The surface this nanobody covers is a patch of strands and loops rich in aromatic side chains, with polar and charged residues alongside. It belongs to the target, a bacterial DUF1905 domain-containing protein.

Target sequence: MRFEFTAPLWEWSARAEWFFVTVPDEASADIREIPRPPRGFGSVRVSVRVGGSSWTTSIFPDSTVGCYVLPIKKAVRVAEGLAEGGEVAVSLTVLDL

Starting nanobody: QLQLVETGGGLVKPGGSLRLSCVVSGFTSNFLAAAWVRQAPGKELEWVSDILLLSGSIYYADSVKGRFTISTDNAKNTLYLQMSSLKPEDTAVYYCARLLYSDEGEYDYWGQGTQVTVSS

Backbone model:
């Protein structure tokens, strides 16, 4: 199951060099409803594509906003020229279904 | 070397309370989340509670909602589990787990565990 969206890149204020995008409300709701085996930390394994970069990671539920957060690693930010506050076009595929 | 040490376990009567602590020592890495996980005798692991350090977002297993409270002390790099209204079913070894995040992936680190026994 694949999701496509655009979201701004943001840095975690408490930890420099930690960057995320928030998975939008509609996509987050759809992902939450996908039947799957439970994983630690409420995590969901995903394959991610941003520009020419692809990698696997996890997204994590943030109940304070009702959305998942997706970490964007430094190698991708450098390769794709991503900057804080910039819009990131994301293709996200849920794994381990 | 990174180490997680749980303390605060013990023997308590039903209806009682305990506070578990988990202290991180050694080189601190990038922790994204922290959790308490328990294993009762002869049972599989159960994820009791976790906290996403990014936002403070908290999860509780249905079996402990309203009775257990997870919290952190950022200054001491310590994770807590306040347990109240304890039941015999809460008898288990309780482990602290921390999720590290890096460009190379995600890794769990676990403590040695602390025994909680709830018995008359």
């Amino acid at each position: 199951m694949r999701f496509e969206f655009t979201a701004p890149l943001w840095e975690w204020s408490a930890r420099a060099e930690w960057f995320f995008v928030t998975v939008p409300d509609e996509a987050s709701a759809d992902i939450r409803e996908i039947p799957r085996p439970p994983r630690g930390f409420g995590s969901v394994r995903v394959s991610v594509r941003v520009g020419g970069s692809s990698w696997t990671t996890s997204i994590f539920p943030d109940s304070t906003v009702g959305c998942y957060v997706l970490p964007i690693k430094k190698a991708v930010r450098v390769a794709e020229g991503l900057a804080e506050g910039g819009e990131v076009a994301v293709s996200l595929t849920v794994l381990d279904l | 070397q990174l180490q997680l040490v749980e303390t605060g376990g013990g023997l308590v009567k039903p209806g009682g309370s305990l506070r578990l602590s988990c202290v991180v020592s050694g080189f601190t890495s990038n922790f994204l989340a922290a959790a308490w996980v328990r294993q009762a005798p002869g049972k599989e692991l159960e994820w009791v509670s976790d906290i996403l350090l990014l936002s403070g977002s908290i999860y509780y297993a249905d079996s402990v909602k309203g009775r257990f409270t997870i919290s952190t002390d950022n200054a001491k790099n310590t994770l807590y589990l306040q347990m109240s209204s304890l039941k015999p079913e809460d008898t288990a070894v309780y482990y602290c787990a921390r999720l590290l995040y890096s460009d190379e992936g995600e890794y769990d680190y676990w403590g040695q565990g602390t025994q909680v026994t709830v018995s008359s």

Every verdict on binding here comes from scoring the interfaces of predicted structures, with nothing measured. Numbering runs sequentially along each chain, following no antibody scheme. All replacements are in the binder, and each variant is made from, and compared with, the best design so far.

## Variant 1

Q: D103 in CDR3 lies against target K73 and K74 and hydrogen-bonds to the K74 backbone. What does D103→N do?

A: It is predicted to be severely damaging, and no reliable pose emerges. Asparagine has a similar shape but no charge, so attraction to the lysines probably matters. D103 stays.

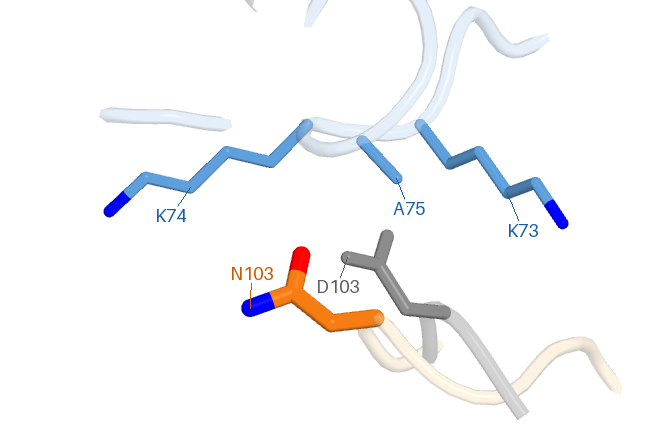
D103→N beside target K73, K74 and A75, with the old side chain gray, the new one orange and target residues blue. Each close-up shows one of several predicted models, with close polar atoms joined by dashes; the text follows the consensus of the predictions, so the two can differ.

## Variant 2

Q: Binder L32 touches target W18, F20 and F60. Binder S57 meets target D62 and hydrogen-bonds to S63, which binder I58 grazes. How does L32→V/S57→Q/I58→Y fare?

A: The set is predicted to be highly damaging and is dropped. The binder's placement becomes uncertain, and no single replacement can be blamed.

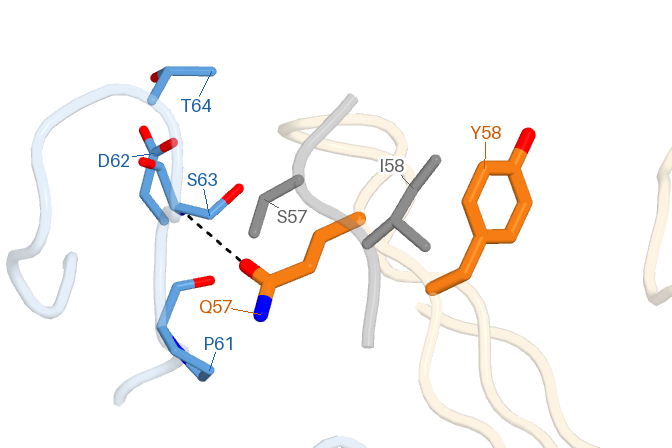
S57→Q/I58→Y near target P61, D62, S63 and T64.

## Variant 3

Q: S57 in CDR2 rests on target D62 and hydrogen-bonds to the backbone and side chain of target S63. What about S57→D?

A: This is predicted to be damaging, so serine remains. There is no dependable pose to inspect, but D62 may repel the added negative charge.

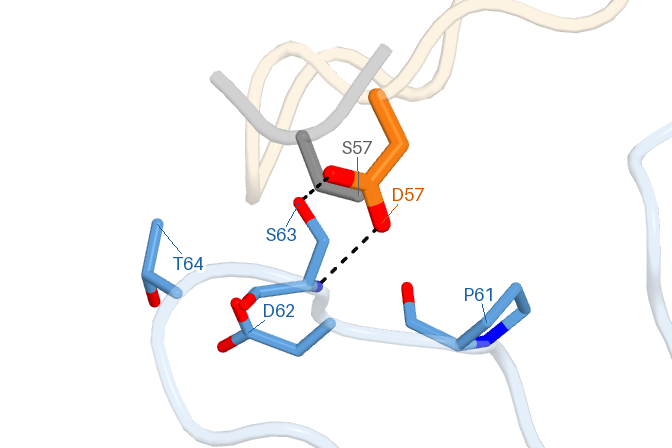
S57→D near target P61, D62, S63 and T64.

## Variant 4

Q: L54 in CDR2 nestles among target W10, W12, F20 and V69. What follows from L54→M?

A: A damaging effect is predicted, with the pose left unsettled. Methionine is also hydrophobic, but its longer, unbranched chain may fit this cluster less well. Leucine is kept.

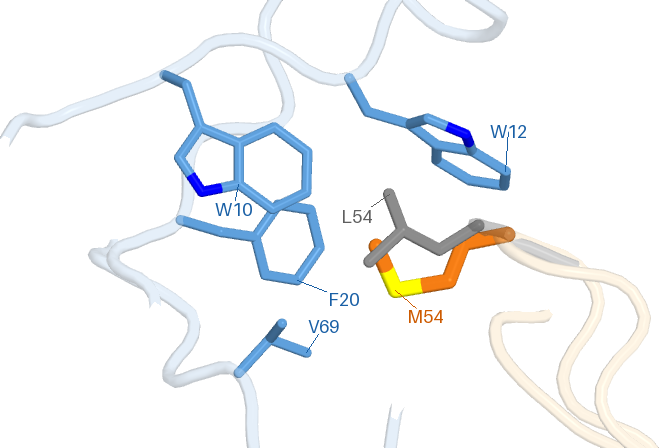
L54→M among target W10, W12, F20 and V69.

## Variant 5

Q: A33 in CDR1 touches target F41. How does A33→M turn out?

A: It is predicted to be strongly advantageous and gives the best design so far. M33 keeps the F41 contact and also reaches target F60, probably filling hydrophobic space that alanine leaves empty.

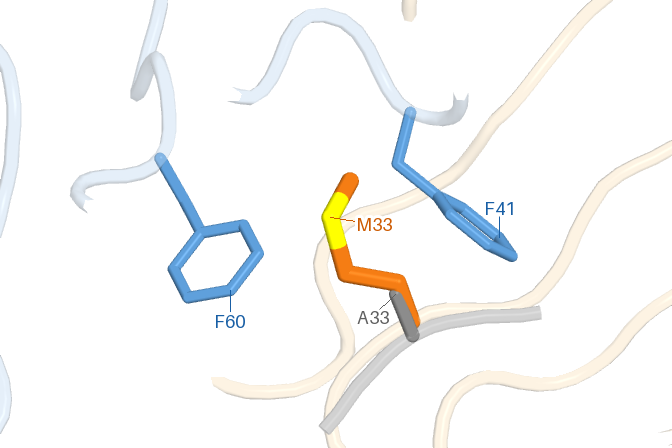
A33→M beside target F41 and F60.

## Variant 6

Q: The backbone of S29 in CDR1 hydrogen-bonds to target R15. What happens with S29→R?

A: The replacement is predicted to be tolerated, without benefit, and is not kept. The bond persists, plausibly because it needs no particular side chain, and the backbone of binder F31 also bonds to R15.

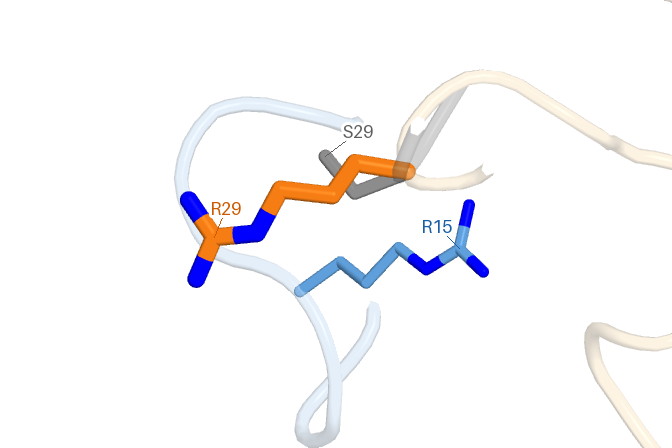
S29→R beside target R15.

## Variant 7

Q: Binder L54 contacts target W10, W12, F20 and V69. What is the effect of L54→I?

A: The predicted effect is neutral, and leucine stays. I54 touches W12 and F20 and forms a backbone hydrogen bond to W12, but gives up W10 and V69, while binder L53 loses target W12. Gains and losses may cancel.

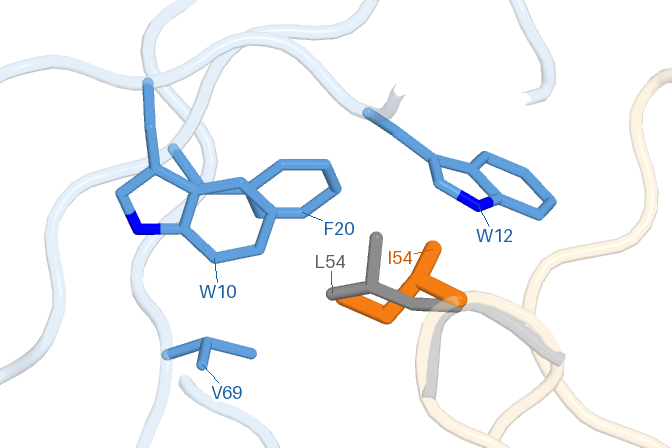
L54→I among target W10, W12, F20 and V69.

## Variant 8

Q: N30 in CDR1 leans on target W18. What comes of N30→P?

A: Proline is predicted to be tolerated but is not carried forward. It touches target R15 as well as W18, so the loop seems to accommodate the rigid ring without profiting from it.

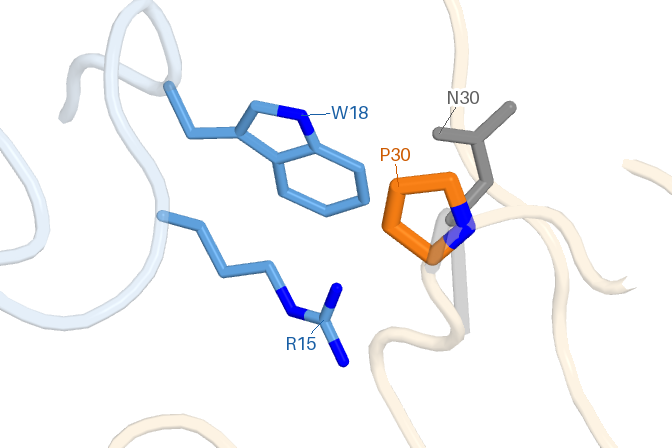
N30→P beside target R15 and W18.

## Variant 9

Q: Binder L32 meets target W18, F20 and F60, binder M33 meets F41 and F60, and binder Y101 meets W18 and P71. What does L32→H/M33→Y/Y101→E do?

A: Severe damage is predicted, with no trustworthy pose, and the variant is discarded. Added polarity, bulk and charge may all disturb packing on the aromatic patch, though their effects cannot be separated.

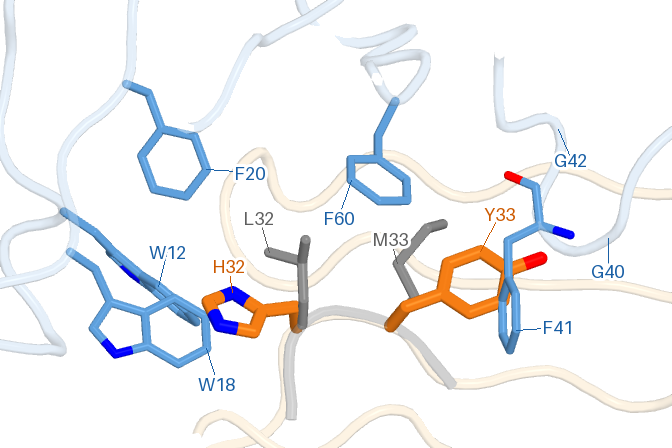
L32→H/M33→Y laid onto the earlier design's pose, near target W18, F20, F41 and F60.

## Variant 10

Q: L53 in CDR2 rests against target W12. How does L53→M compare?

A: It is predicted to be neutral, so L53 remains. Methionine touches the same tryptophan, suggesting that either hydrophobic side chain can serve.

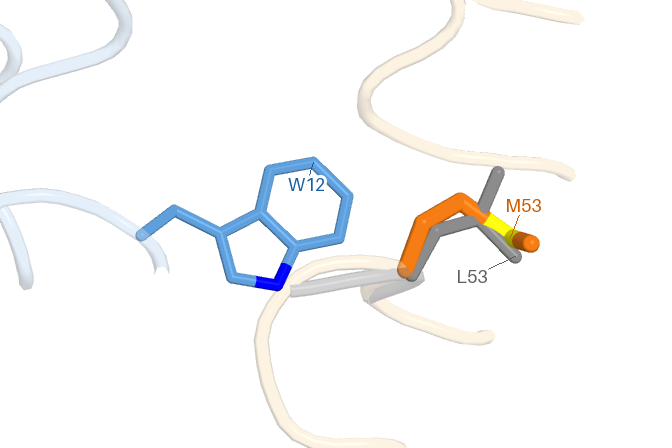
L53→M beside target W12.

## Variant 11

Q: D108 in CDR3 only brushes target F41. What about D108→V?

A: Valine is predicted to be advantageous and joins M33 in the best design so far. V108 packs against F41, and binder D103 gains a hydrogen bond to the backbone of target A75. A nonpolar side chain likely suits the phenyl ring better than a carboxylate does.

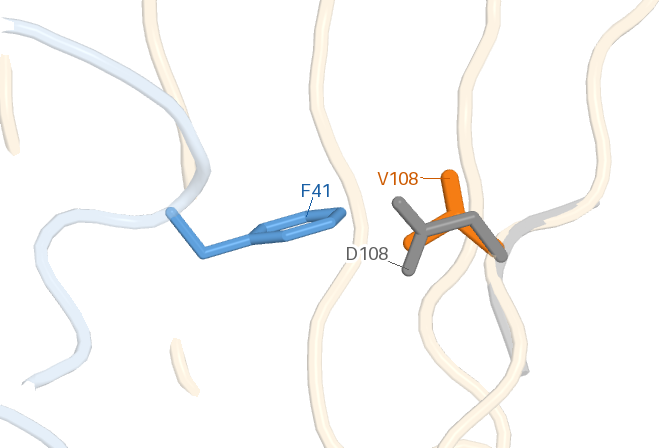
D108→V beside target F41.

## Variant 12

Q: Binder S57 sits against target D62 and bonds to both the backbone and side chain of target S63. What does S57→T bring?

A: The change is predicted to be damaging and is left behind. Threonine touches both residues and hydrogen-bonds to D62 and the S63 backbone, but no longer to the S63 side chain. Binder Y101 also loses a hydrogen bond to target T57. The extra methyl group may upset a close fit.

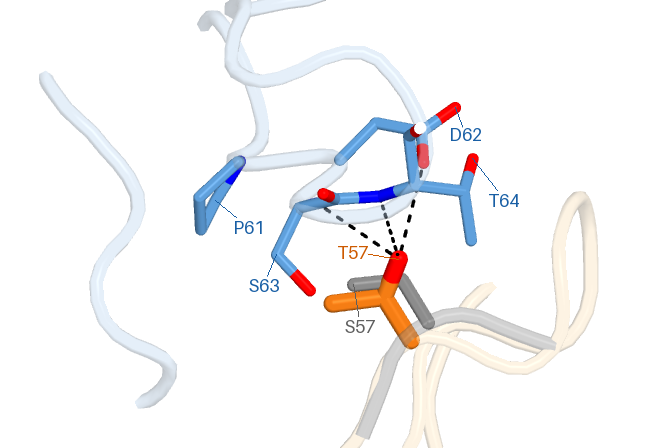
S57→T near target P61, D62, S63 and T64.

## Variant 13

Q: Binder M33 spans target F41 and F60. What happens with M33→A?

A: The reversal is predicted to be damaging, so methionine stays. Alanine touches only F41, and although binder D50 gains contact with that ring, this apparently cannot make up for the lost reach to F60.

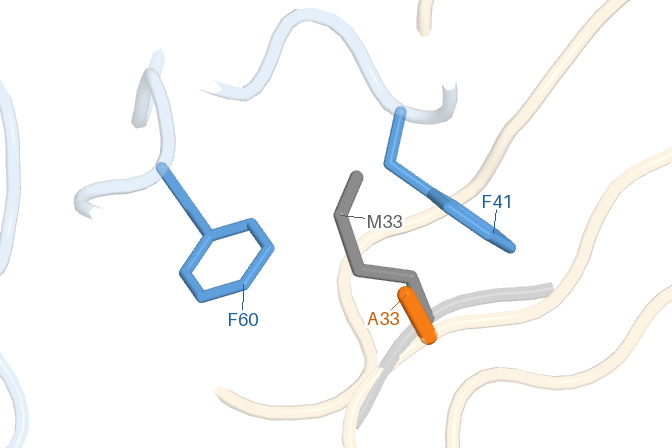
M33→A beside target F41 and F60.

## Variant 14

Q: Binder L54 lies among target W10, W12, F20 and V69. How does L54→R fare?

A: Arginine is predicted to be damaging and is not adopted. It touches W10 and W12 and hydrogen-bonds to the backbone of target E11 and W12, but leaves F20 and V69. Binder L52 takes over from L53 against W12, and binder S29 loses its bond to target R15. The new polar contacts seem a poor trade for hydrophobic packing.

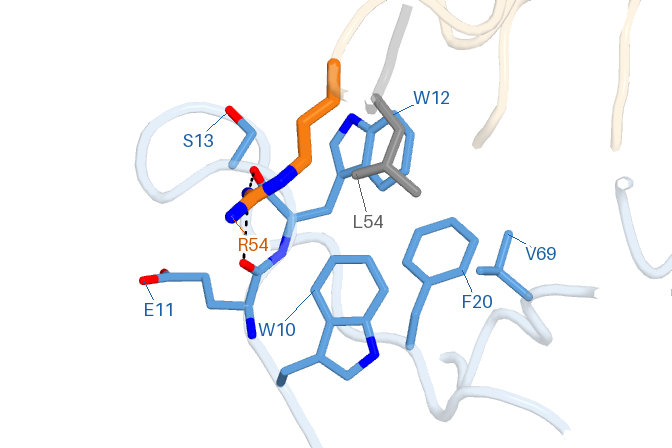
L54→R among target W10, E11, W12, S13, F20 and V69.

## Variant 15

Q: Binder L53 touches target W12, and binder S57 engages D62 and S63. Binder Y101 lies on target W18, F60 and P71 and hydrogen-bonds to target T57. What follows from L53→I/S57→Y/Y101→R?

A: Together they are predicted to be very damaging, and none is kept. No convincing pose forms. Crowding at binder position 57 or loss of the ring at 101 could contribute.

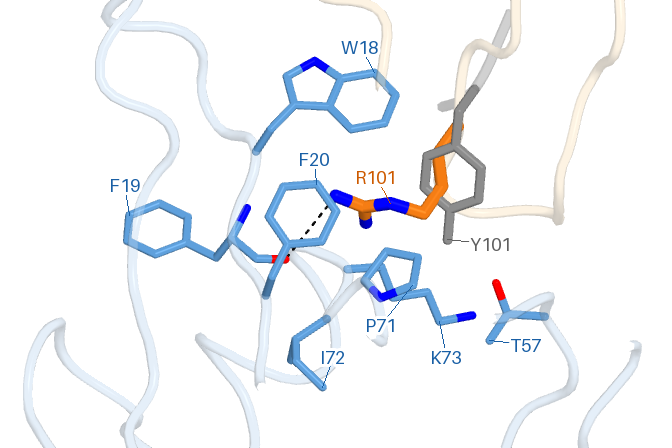
Y101→R near target W18, T57, P71 and K73.

## Variant 16

Q: With V108 now in the binder, L54 still contacts target W10, W12, F20 and V69. What does L54→I do here?

A: Once more it is predicted to be tolerated, and the best design so far is unchanged. Isoleucine holds all those contacts except V69, consistent with a site that accepts branched hydrophobic residues.

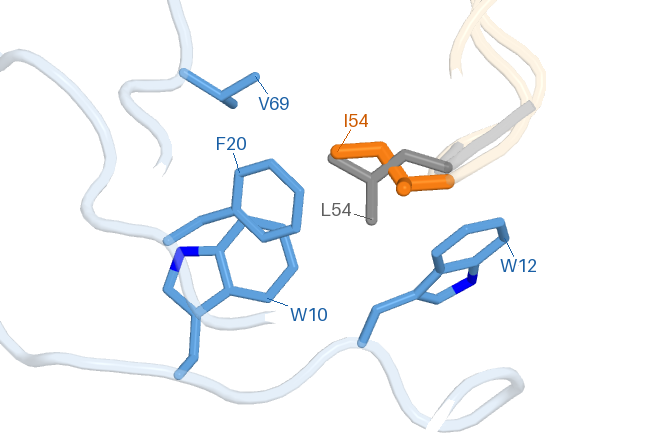
L54→I beside target W10, W12, F20 and V69.

## Variant 17

Q: Y107 in CDR3 has no lasting contact with the target. What is the effect of Y107→T?

A: A neutral result is predicted, and tyrosine stays. Threonine makes no steady contact either, which may be why. Hydrogen bonds from binder S29 to target R15 and binder D103 to target A75 disappear at no evident cost.

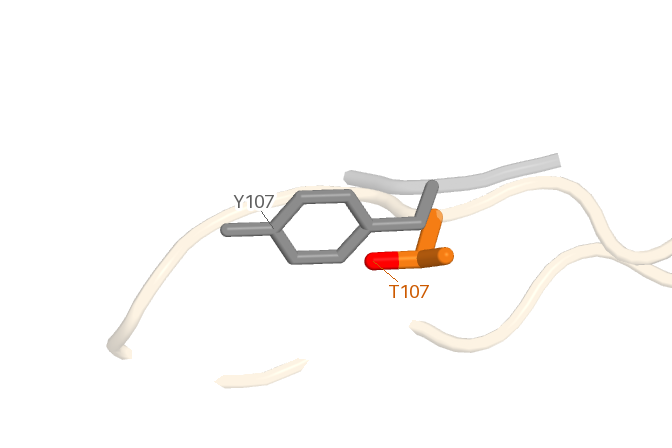
Y107→T, with no target residue near enough to be drawn.

## Variant 18

Q: Binder S57 touches target D62 and hydrogen-bonds to target S63. How does S57→L turn out?

A: Leucine is predicted to be severely damaging and is rejected. The pose is unresolved, but a larger side chain with no hydroxyl probably suits this polar turn badly.

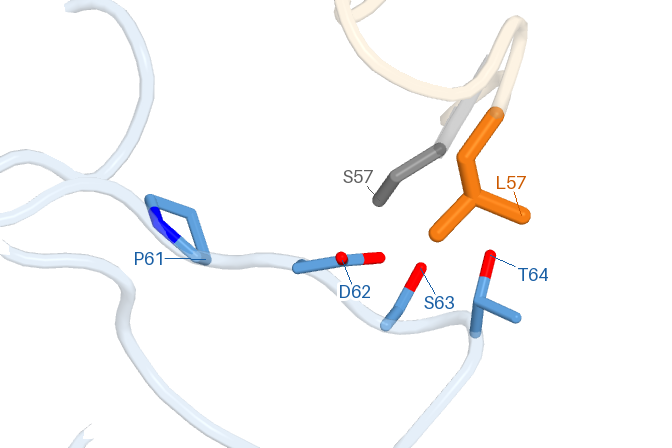
S57→L near target P61, D62, S63 and T64.

## Variant 19

Q: Binder A34 in CDR1 grazes target F41, binder L54 contacts target W10, W12, F20 and V69, and binder Y107 has no steady partner. What comes of A34→S/L54→I/Y107→T?

A: The combination is predicted to be advantageous and is kept. S34 still only grazes F41, and T107 remains without a steady contact. I54 packs against target W12, W18 and F20, with a backbone hydrogen bond to W12, and binder L53 gains W18. Binder S29, Y101 and D103 lose their hydrogen bonds to target R15, T57 and A75, respectively.

Closer packing around W18 may help, but the contacts do not clearly explain the gain. L54→I and Y107→T are each neutral alone and A34→S is never tried alone, so the credit belongs to the set.

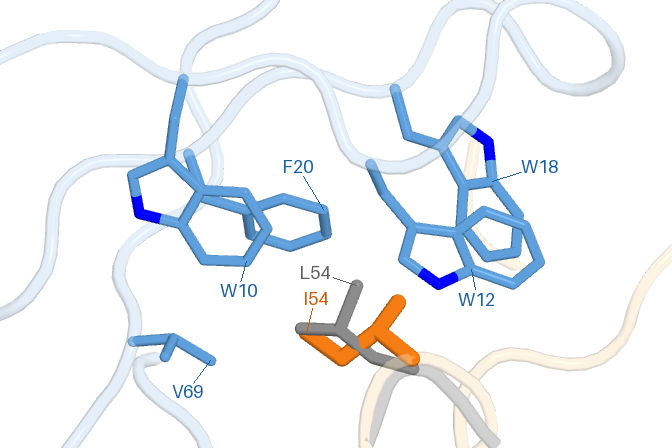
L54→I among target W10, W12, W18, F20 and V69.

## The final design

Variant 19 is the best overall. It carries A33→M/A34→S/L54→I/Y107→T/D108→V, which together are predicted to be strongly advantageous over the start, and its interface is modelled with confidence.

Final nanobody: QLQLVETGGGLVKPGGSLRLSCVVSGFTSNFLMSAWVRQAPGKELEWVSDILLISGSIYYADSVKGRFTISTDNAKNTLYLQMSSLKPEDTAVYYCARLLYSDEGETVYWGQGTQVTVSS

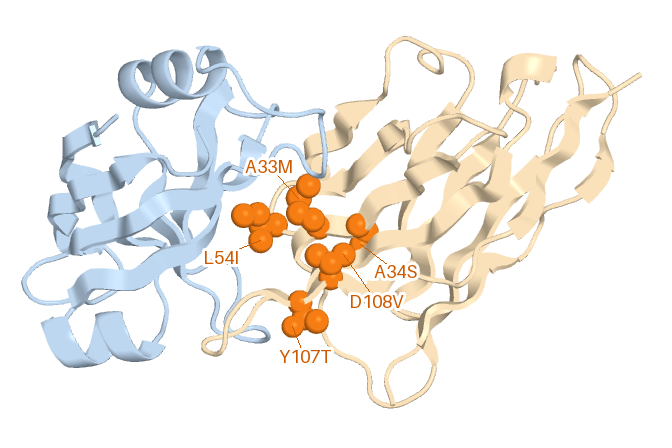
The whole final complex, with the target pale blue, the binder pale orange and side chains that differ from the start as orange spheres.

## What this target wants

The predictions favor hydrophobic side chains fitted to the target's aromatic rings. Methionine at binder position 33 reaches target F41 and F60, and valine at 108 suits F41 better than aspartate. Binder A35, W47 and L99 also surround that ring, while binder L32 and Y101 cover target W18, although these last two are only ever replaced in combinations. Near target W12 and F20, binder position 54 does best with a branched leucine or isoleucine, whereas position 53 accepts leucine or methionine.

Among the polar contacts, the predictions favor a small serine at binder position 57, against target D62 and S63, and a negatively charged aspartate at 103, beside target K73 and K74. The final model also has binder S55 hydrogen-bonded to target D62 and binder E106 in a salt bridge with target R45, though neither is tested by replacement.

The predictions argue against enlarging or charging binder position 57, neutralizing 103, shrinking 33 to alanine, or placing long, flexible methionine or arginine at 54. The single replacements tried at 29, 30 and 107 make little difference, yet replacements that are neutral alone can still be part of an advantageous set.